The target is an anti-sigma factor antagonist from Streptomycetaceae.

Target sequence: MNLDDLPPDDVDHTSFSARPCVVRTALEADLGGVVSVHGDMDMTAAPAFRQAVDRLVDEGARSLRIDLSGVPFIDSSGLGSLVYGYRRLRDRDGNIVVCGVGPQPARVLRITHLDRILSVEPAGVLRNR

Starting minibinder: PNVMEPETAPGWVAEMKRVIEHVKKNPEDSQLVRVLLNGVKNFKQYFTPEEIELAKRLKKALEAQ

A model of the two together, with the target as the first chain:
Amino acid sequence: MNLDDLPPDDVDHTSFSARPCVVRTALEADLGGVVSVHGDMDMTAAPAFRQAVDRLVDEGARSLRIDLSGVPFIDSSGLGSLVYGYRRLRDRDGNIVVCGVGPQPARVLRITHLDRILSVEPAGVLRNR
Amino acid sequence: PNVMEPETAPGWVAEMKRVIEHVKKNPEDSQLVRVLLNGVKNFKQYFTPEEIELAKRLKKALEAQ
Repeated sequence: MNLDDLPPDDVDHTSFSARPCVVRTALEADLGGVVSVHGDMDMTAAPAFRQAVDRLVDEGARSLRIDLSGVPFIDSSGLGSLVYGYRRLRDRDGNIVVCGVGPQPARVLRITHLDRILSVEPAGVLRNR
Repeated sequence: PNVMEPETAPGWVAEMKRVIEHVKKNPEDSQLVRVLLNGVKNFKQYFTPEEIELAKRLKKALEAQ
């Protein structure tokens, strides 16, 4: 069997299986960067995510909060993006926190042990007021 | 070609090895099998021939469900 025939690549570019992933950023006054992802964290999202991390770090971010509350699915490309973000912050002695992690991304982070090198907020935790 | 930044690749490879160990023990775990299949499809150069053959068998099993 040829892995080049994997189902995800057999889908038309306009089909129902692909939705645009939106990556938004904010840099707060305390130099905390926030990256919010909406959509599947996959090959289409990975370049935008890496560019968002780069922009925040270049603008002086000393920490990142990665909000995955809009992410129902993460694949191998998305994992690469998270490792990239981790490396960018570690190279600058910065911290990274991942929050809003749904069921599928939580399993992937746990199985890959990425949850051991990223600070992952527990699902359903209510914030202090 | 889909090439990772040099600083990223070692961590990502370690993550994917853990996915591989998991799906060897749990070949019915379609969520993690799909993670492996996407990784092999997009970043084939980072996998051994044995890992690629495993992925091919898992893909066939997944399609038979």

All structures here are computed models of binder and target, so every binding outcome is a prediction rather than a measurement.

## Variant 1: N2G and L32K

With N2G and L32K, the binder is predicted to hold far more loosely than the starting design. Originally, its loop residue Asn2 rests against the target's Met43, and Leu32, in helix 2, sits against the target's Val108 and Ile111. The variant has no reliable modelled placement. A charged lysine plausibly suits that hydrophobic patch poorly, but glycine removes a side chain at the same time, so neither swap can be blamed alone. Both are dropped.

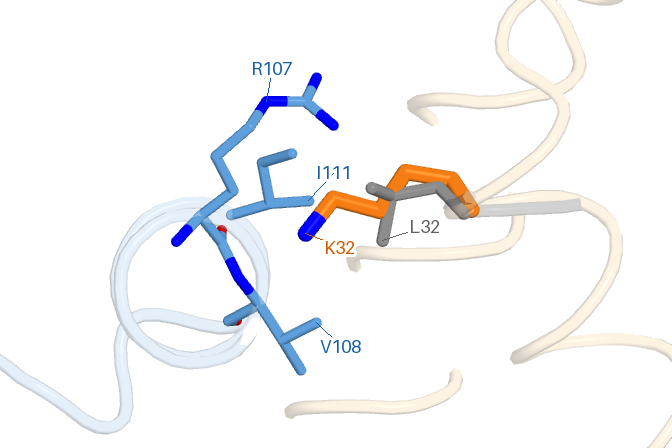
L32K overlaid on the earlier design's pose, with the old side chain gray, the new one orange, and the target's Arg107, Val108 and Ile111 blue. Dashes in these pictures mark polar contacts in a single prediction; some don't hold up in repeat predictions, and the text doesn't count them.

## Variant 2: E7I

E7I greatly diminishes predicted binding. The binder's Glu7 lies in a loop and only grazes the target's Arg87, and the isoleucine version cannot be placed with confidence. An acidic side chain may be useful near that arginine, though so faint a contact hardly explains so large a loss. Glu7 stays.

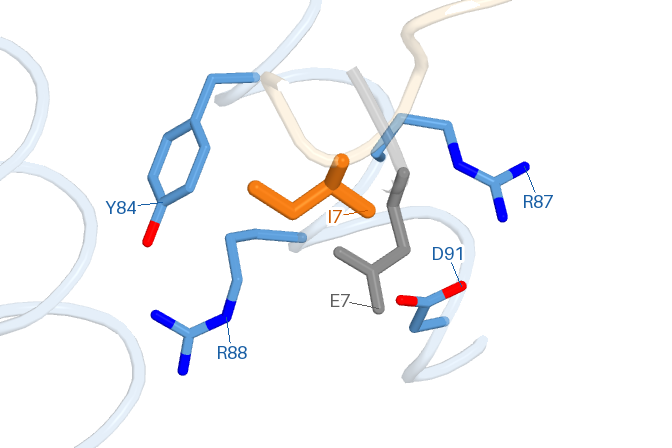
E7I overlaid on the earlier design's pose, with the target's Tyr84, Arg87, Arg88 and Asp91.

## Variant 3: N42F

The prediction classes N42F as strongly affinity-reducing. Asn42, in the binder's helix 2, leans on the target's Met43. Phenylalanine is ordinarily a good partner for methionine, yet this variant settles into no dependable pose, leaving no new contacts to explain the result. The starting design remains the best design so far.

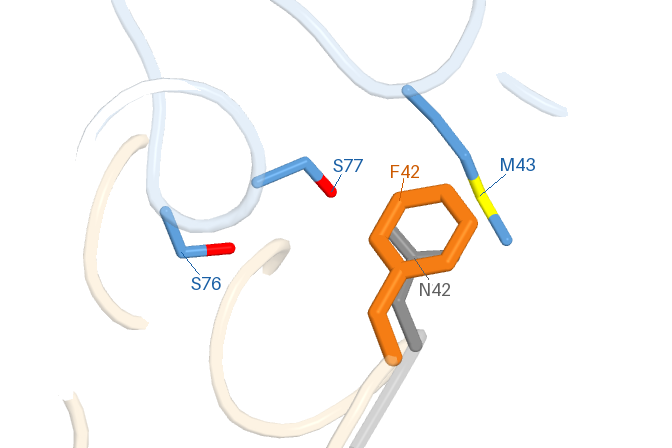
N42F overlaid on the earlier design's pose, with the target's Met43, Ser76 and Ser77.

## Variant 4: G11I

The G11I variant is predicted to bind the target far better. Gly11, in the binder's helix 1, makes no lasting contact, whereas isoleucine reaches Val83, Tyr86 and Arg87 on a target helix. The likely gain is that a hydrophobic side chain covers surface that glycine leaves bare. Replacing flexible glycine may also steady the binder's helix.

Elsewhere, the binder's Val35 picks up the target's Ser76, while its Asn2 lets go of the target's Met43. G11I is carried forward.

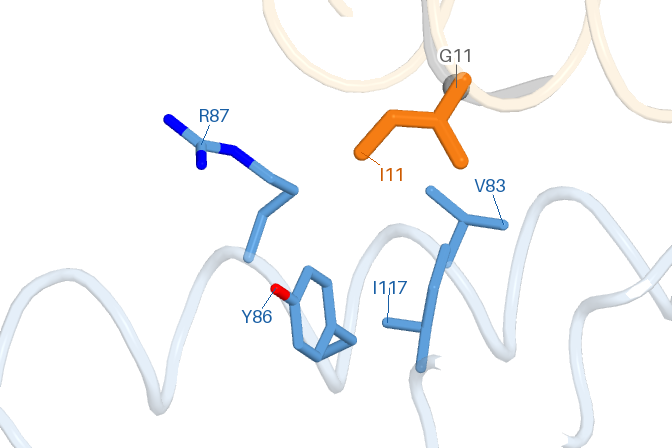
G11I with the target's Val83, Tyr86, Arg87 and Ile117.

## Variant 5: E7D

After E7D, predicted binding stays put. In the best design so far, the binder's Glu7 lies against the target's Arg87 but also near the like charge of the target's Asp91. The shorter aspartate keeps the arginine contact, adds a salt bridge to it and avoids the close like charge. These apparent advantages bring no clear gain, so Glu7 is retained. Set beside E7I, the result suggests that charge matters more here than length.

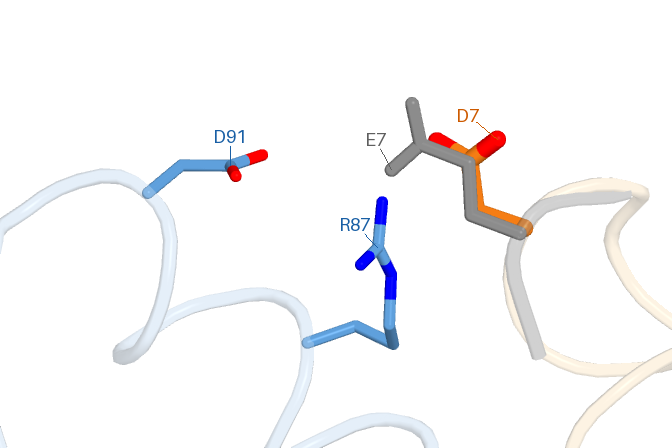
E7D with the target's Arg87 and Asp91.

## Variant 6: N38S

With N38S, the modelled complex seems more tightly bound. Asn38, in the binder's helix 2, touches the target's Asp75 and hydrogen-bonds to Asp75, Ser76 and the backbone of Ser76 and Ser77. Serine still touches Asp75 but bonds only to Ser76, through both its side chain and its backbone.

The smaller residue may fit more comfortably where this target loop turns into a helix. Hydrogen bonds come at the price of displacing water, so having more of them need not help. N38S joins G11I in the best design so far.

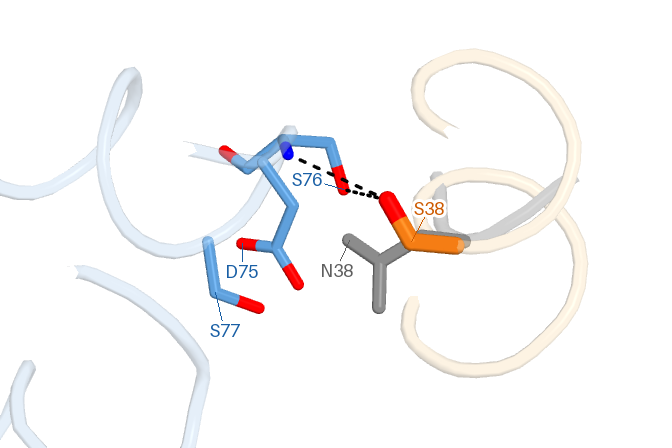
N38S with the target's Asp75, Ser76 and Ser77.

## Variant 7: E28D

E28D is expected to leave the binder on par with the best design so far. Neither glutamate nor aspartate at this binder loop position keeps in touch with the target, and the charge is the same, so the interface has little reason to respond. The swap is not kept.

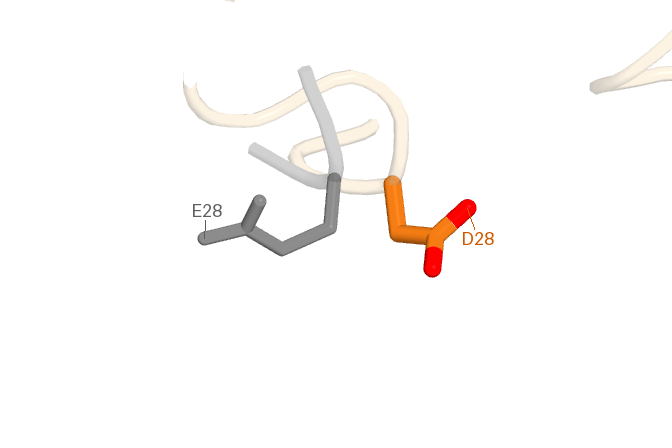
E28D, with no target residue near enough to be drawn.

## Variant 8: N42Y

N42Y leaves predicted binding essentially preserved. The binder's new tyrosine rests on the target's Met43, as its asparagine does. Since an aromatic ring is tolerated here, bulk alone cannot explain the loss with N42F. Tyrosine's hydroxyl could matter, as could the two swaps adopted since then, and the contacts do not separate these possibilities. The binder keeps Asn42.

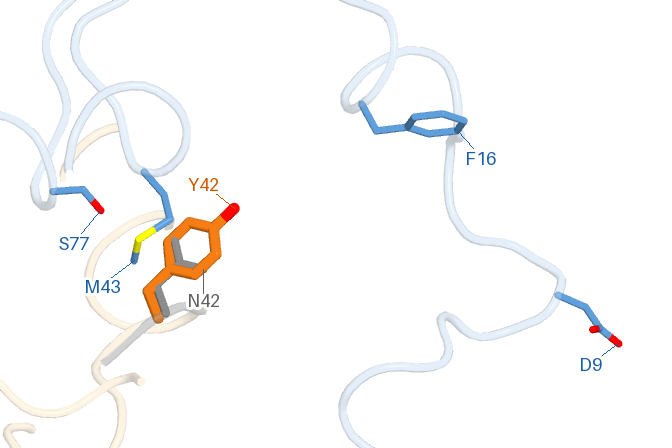
N42Y with the target's Asp9, Phe16, Met43 and Ser77.

## Variant 9: E5W and D29P

Together, E5W and D29P are computed to be strongly affinity-reducing. Both remove salt bridges made by binder loops: Glu5 pairs with the target's Arg50, and Asp29 with the target's Arg107. Tryptophan retains Glu5's contact with the target's Tyr84 but loses Arg50, while proline only brushes Arg107.

The binder's Ile11 also trades the target's Arg87 for Ile117, and its Leu32 gains the target's Val108. The missing charge pairs are the likeliest cause of the loss, although their shares are unknown and proline may also distort its loop. Neither swap is kept.

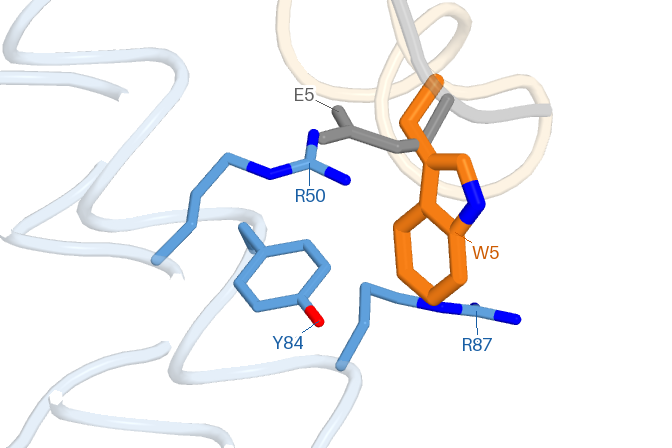
E5W with the target's Arg50, Tyr84 and Arg87.

## Variant 10: K59R

With K59R, the binder is predicted to be level with the best design so far. Lys59, in its helix 3, touches Leu3 near the target's N-terminus. Arginine keeps the positive charge but forms no persistent contact, which suggests that touching this leucine contributes little. Lys59 stays.

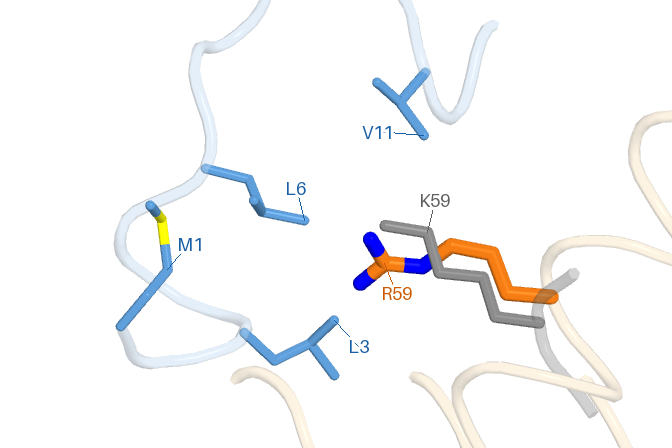
K59R with the target's Met1, Leu3, Leu6 and Val11.

## Variant 11: E15A and K44P

E15A and K44P together enhance predicted binding. In the binder's helix 1, alanine sits against the target's Thr112 and Leu114 just as Glu15 does, but brings no charge to that largely nonpolar spot. It also favors helix formation. In a binder loop, Pro44 gives up Lys44's salt bridge to the target's Asp4 and has no stable target contact, though it may stiffen the loop.

Meanwhile, the binder's Phe43 gains the target's Met43, and its Ile11 shifts from the target's Arg87 to Ile117. Either swap or both could account for the improvement, and both are carried forward.

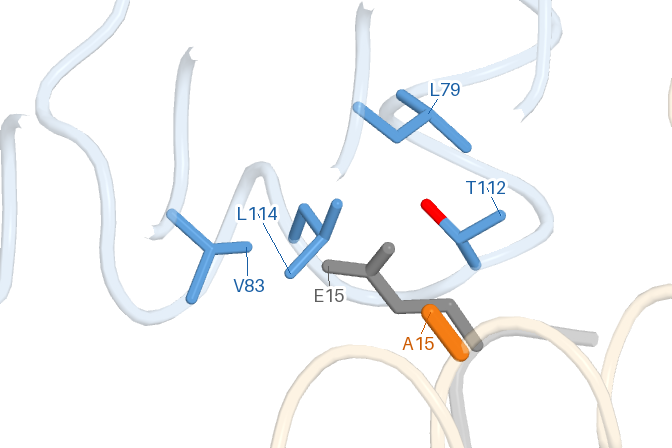
E15A with the target's Leu79, Val83, Thr112 and Leu114.

## Variant 12: Q31I and L32M

The variant with Q31I and L32M is predicted to bind about as well as the best design so far. In the binder's helix 2, Ile31 keeps glutamine's contact with the target's Gln104 but loses its hydrogen bond to Arg107. Met32 reaches both Val108 and Ile111 of the target, where Leu32 at this stage touches only Ile111. The binder's Ile11 also moves from the target's Ile117 back to Arg87. Added packing may offset the lost bond, or both changes may be minor. Neither is adopted.

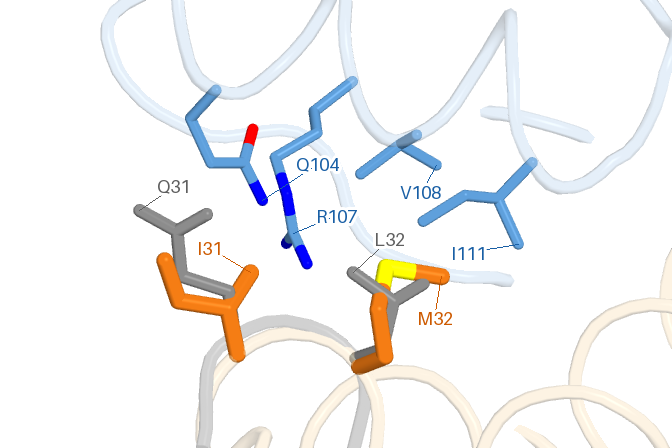
L32M and Q31I with the target's Gln104, Arg107, Val108 and Ile111.

## Variant 13: R18I and K60L

After R18I and K60L, computed binding holds steady. Arg18, in the binder's helix 1, lies against the target's Thr112 and His113, hydrogen-bonding to the threonine's backbone and to the histidine. Isoleucine keeps the packing without the bonds, hinting that they are dispensable. Position 60, in the binder's helix 3, has no lasting target contact with either side chain, and the binder's Ile11 loses the target's Ile117. The pair is set aside.

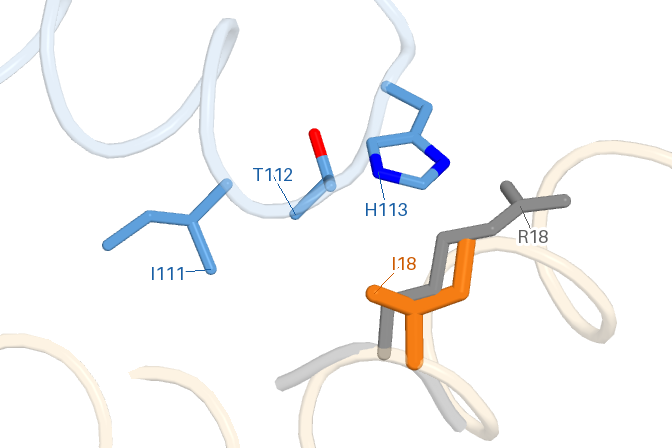
R18I with the target's Ile111, Thr112 and His113.

## Variant 14: K60A

K60A is predicted to be affinity-neutral. Neither lysine nor alanine at this binder position engages the target consistently, so removing the long, charged side chain appears to cost nothing at the interface. Lys60 is retained.

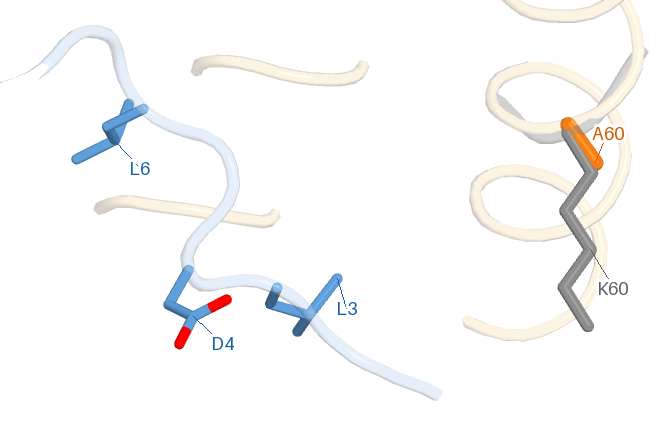
K60A with the target's Leu3, Asp4 and Leu6.

## Variant 15: I11V and E63L

With I11V and E63L, the modelled complex seems about as tightly bound as before. The binder's Ile11 spans the target's Val83, Tyr86 and Ile117, while the shorter valine reaches only Val83. In the binder's helix 3, Leu63 meets the target's His13, where Glu63 has no regular partner.

The binder's Glu7 also gains a backbone hydrogen bond with the target's Arg87, and its Arg34 touches the target's Phe16. Covering Val83 may be enough, or these new contacts may make up for valine's shorter reach. Neither swap is kept.

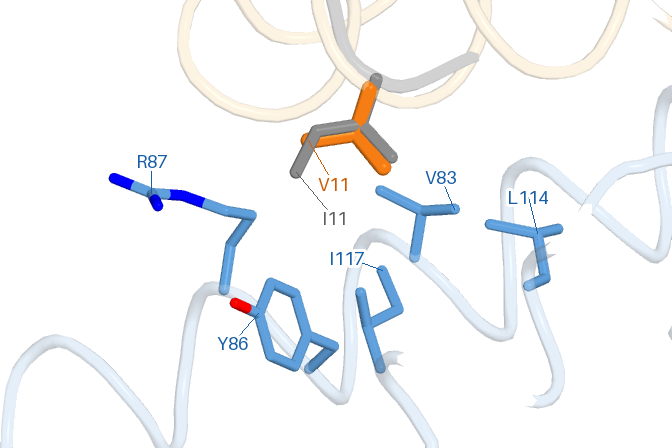
I11V with the target's Val83, Tyr86, Arg87, Leu114 and Ile117.

## Variant 16: E63L

E63L alone is expected to match the best design so far in binding. This time the binder's leucine, like the glutamate it replaces, finds no steady partner. Its contact with the target's His13 therefore looks incidental, which makes it more likely that valine is simply tolerated at binder position 11. Glu63 stays.

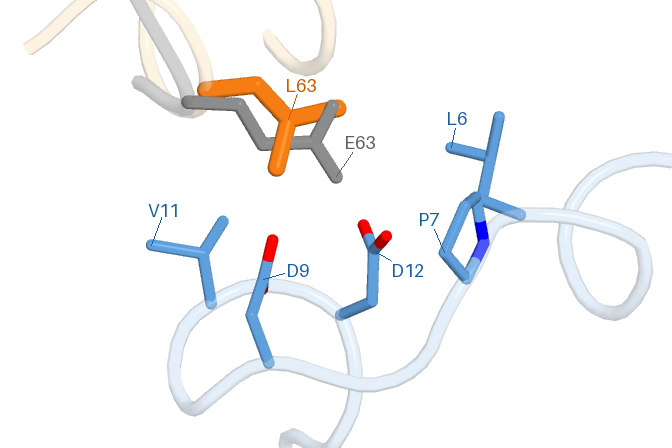
E63L with the target's Leu6, Pro7, Asp9, Val11 and Asp12.

## The best design overall

Variant 11 ranks best. It carries G11I, E15A, N38S and K44P, has a confidently modelled interface, and is predicted to bind far better than the starting design.

Final sequence: PNVMEPETAPIWVAAMKRVIEHVKKNPEDSQLVRVLLSGVKNFPQYFTPEEIELAKRLKKALEAQ

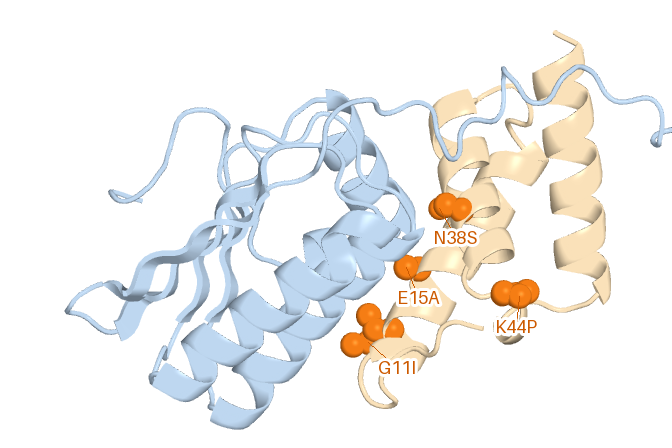
The whole final complex, with the target pale blue, the binder pale orange and the side chains that differ from the start as orange spheres.

## What this target wants

The predictions favor a hydrophobic side chain at binder position 11, against the target's Val83 and its neighbors. Isoleucine in place of glycine gives the largest gain, and valine appears acceptable. Along the same helix, Thr8 covers the target's Gly80 and Val83, and Trp12 meets the target's Ser76 and Leu79, though neither is tested by a swap. Alanine at binder position 15, facing the target's Thr112 and Leu114, is favored in combination with proline at 44. At binder position 18, packing seems to suffice.

In helix 2, the predictions prefer small, polar serine to asparagine at position 38, beside the target's Asp75 and Ser76. Binder position 32 appears suited to leucine or methionine against the target's Val108 and Ile111. In the binder's loops, acidic residues are favored at positions 5, 7 and 29, facing the target's Arg50, Arg87 and Arg107 respectively, although 5 and 29 are tested only together. Swaps at position 28 and in helix 3 offer no predicted gain.

The predictions argue against leaving glycine at binder position 11, replacing those loop acids with nonpolar residues and, less certainly, putting lysine at 32. Phenylalanine at 42 also calls for caution, even though tyrosine is tolerated there in a later design.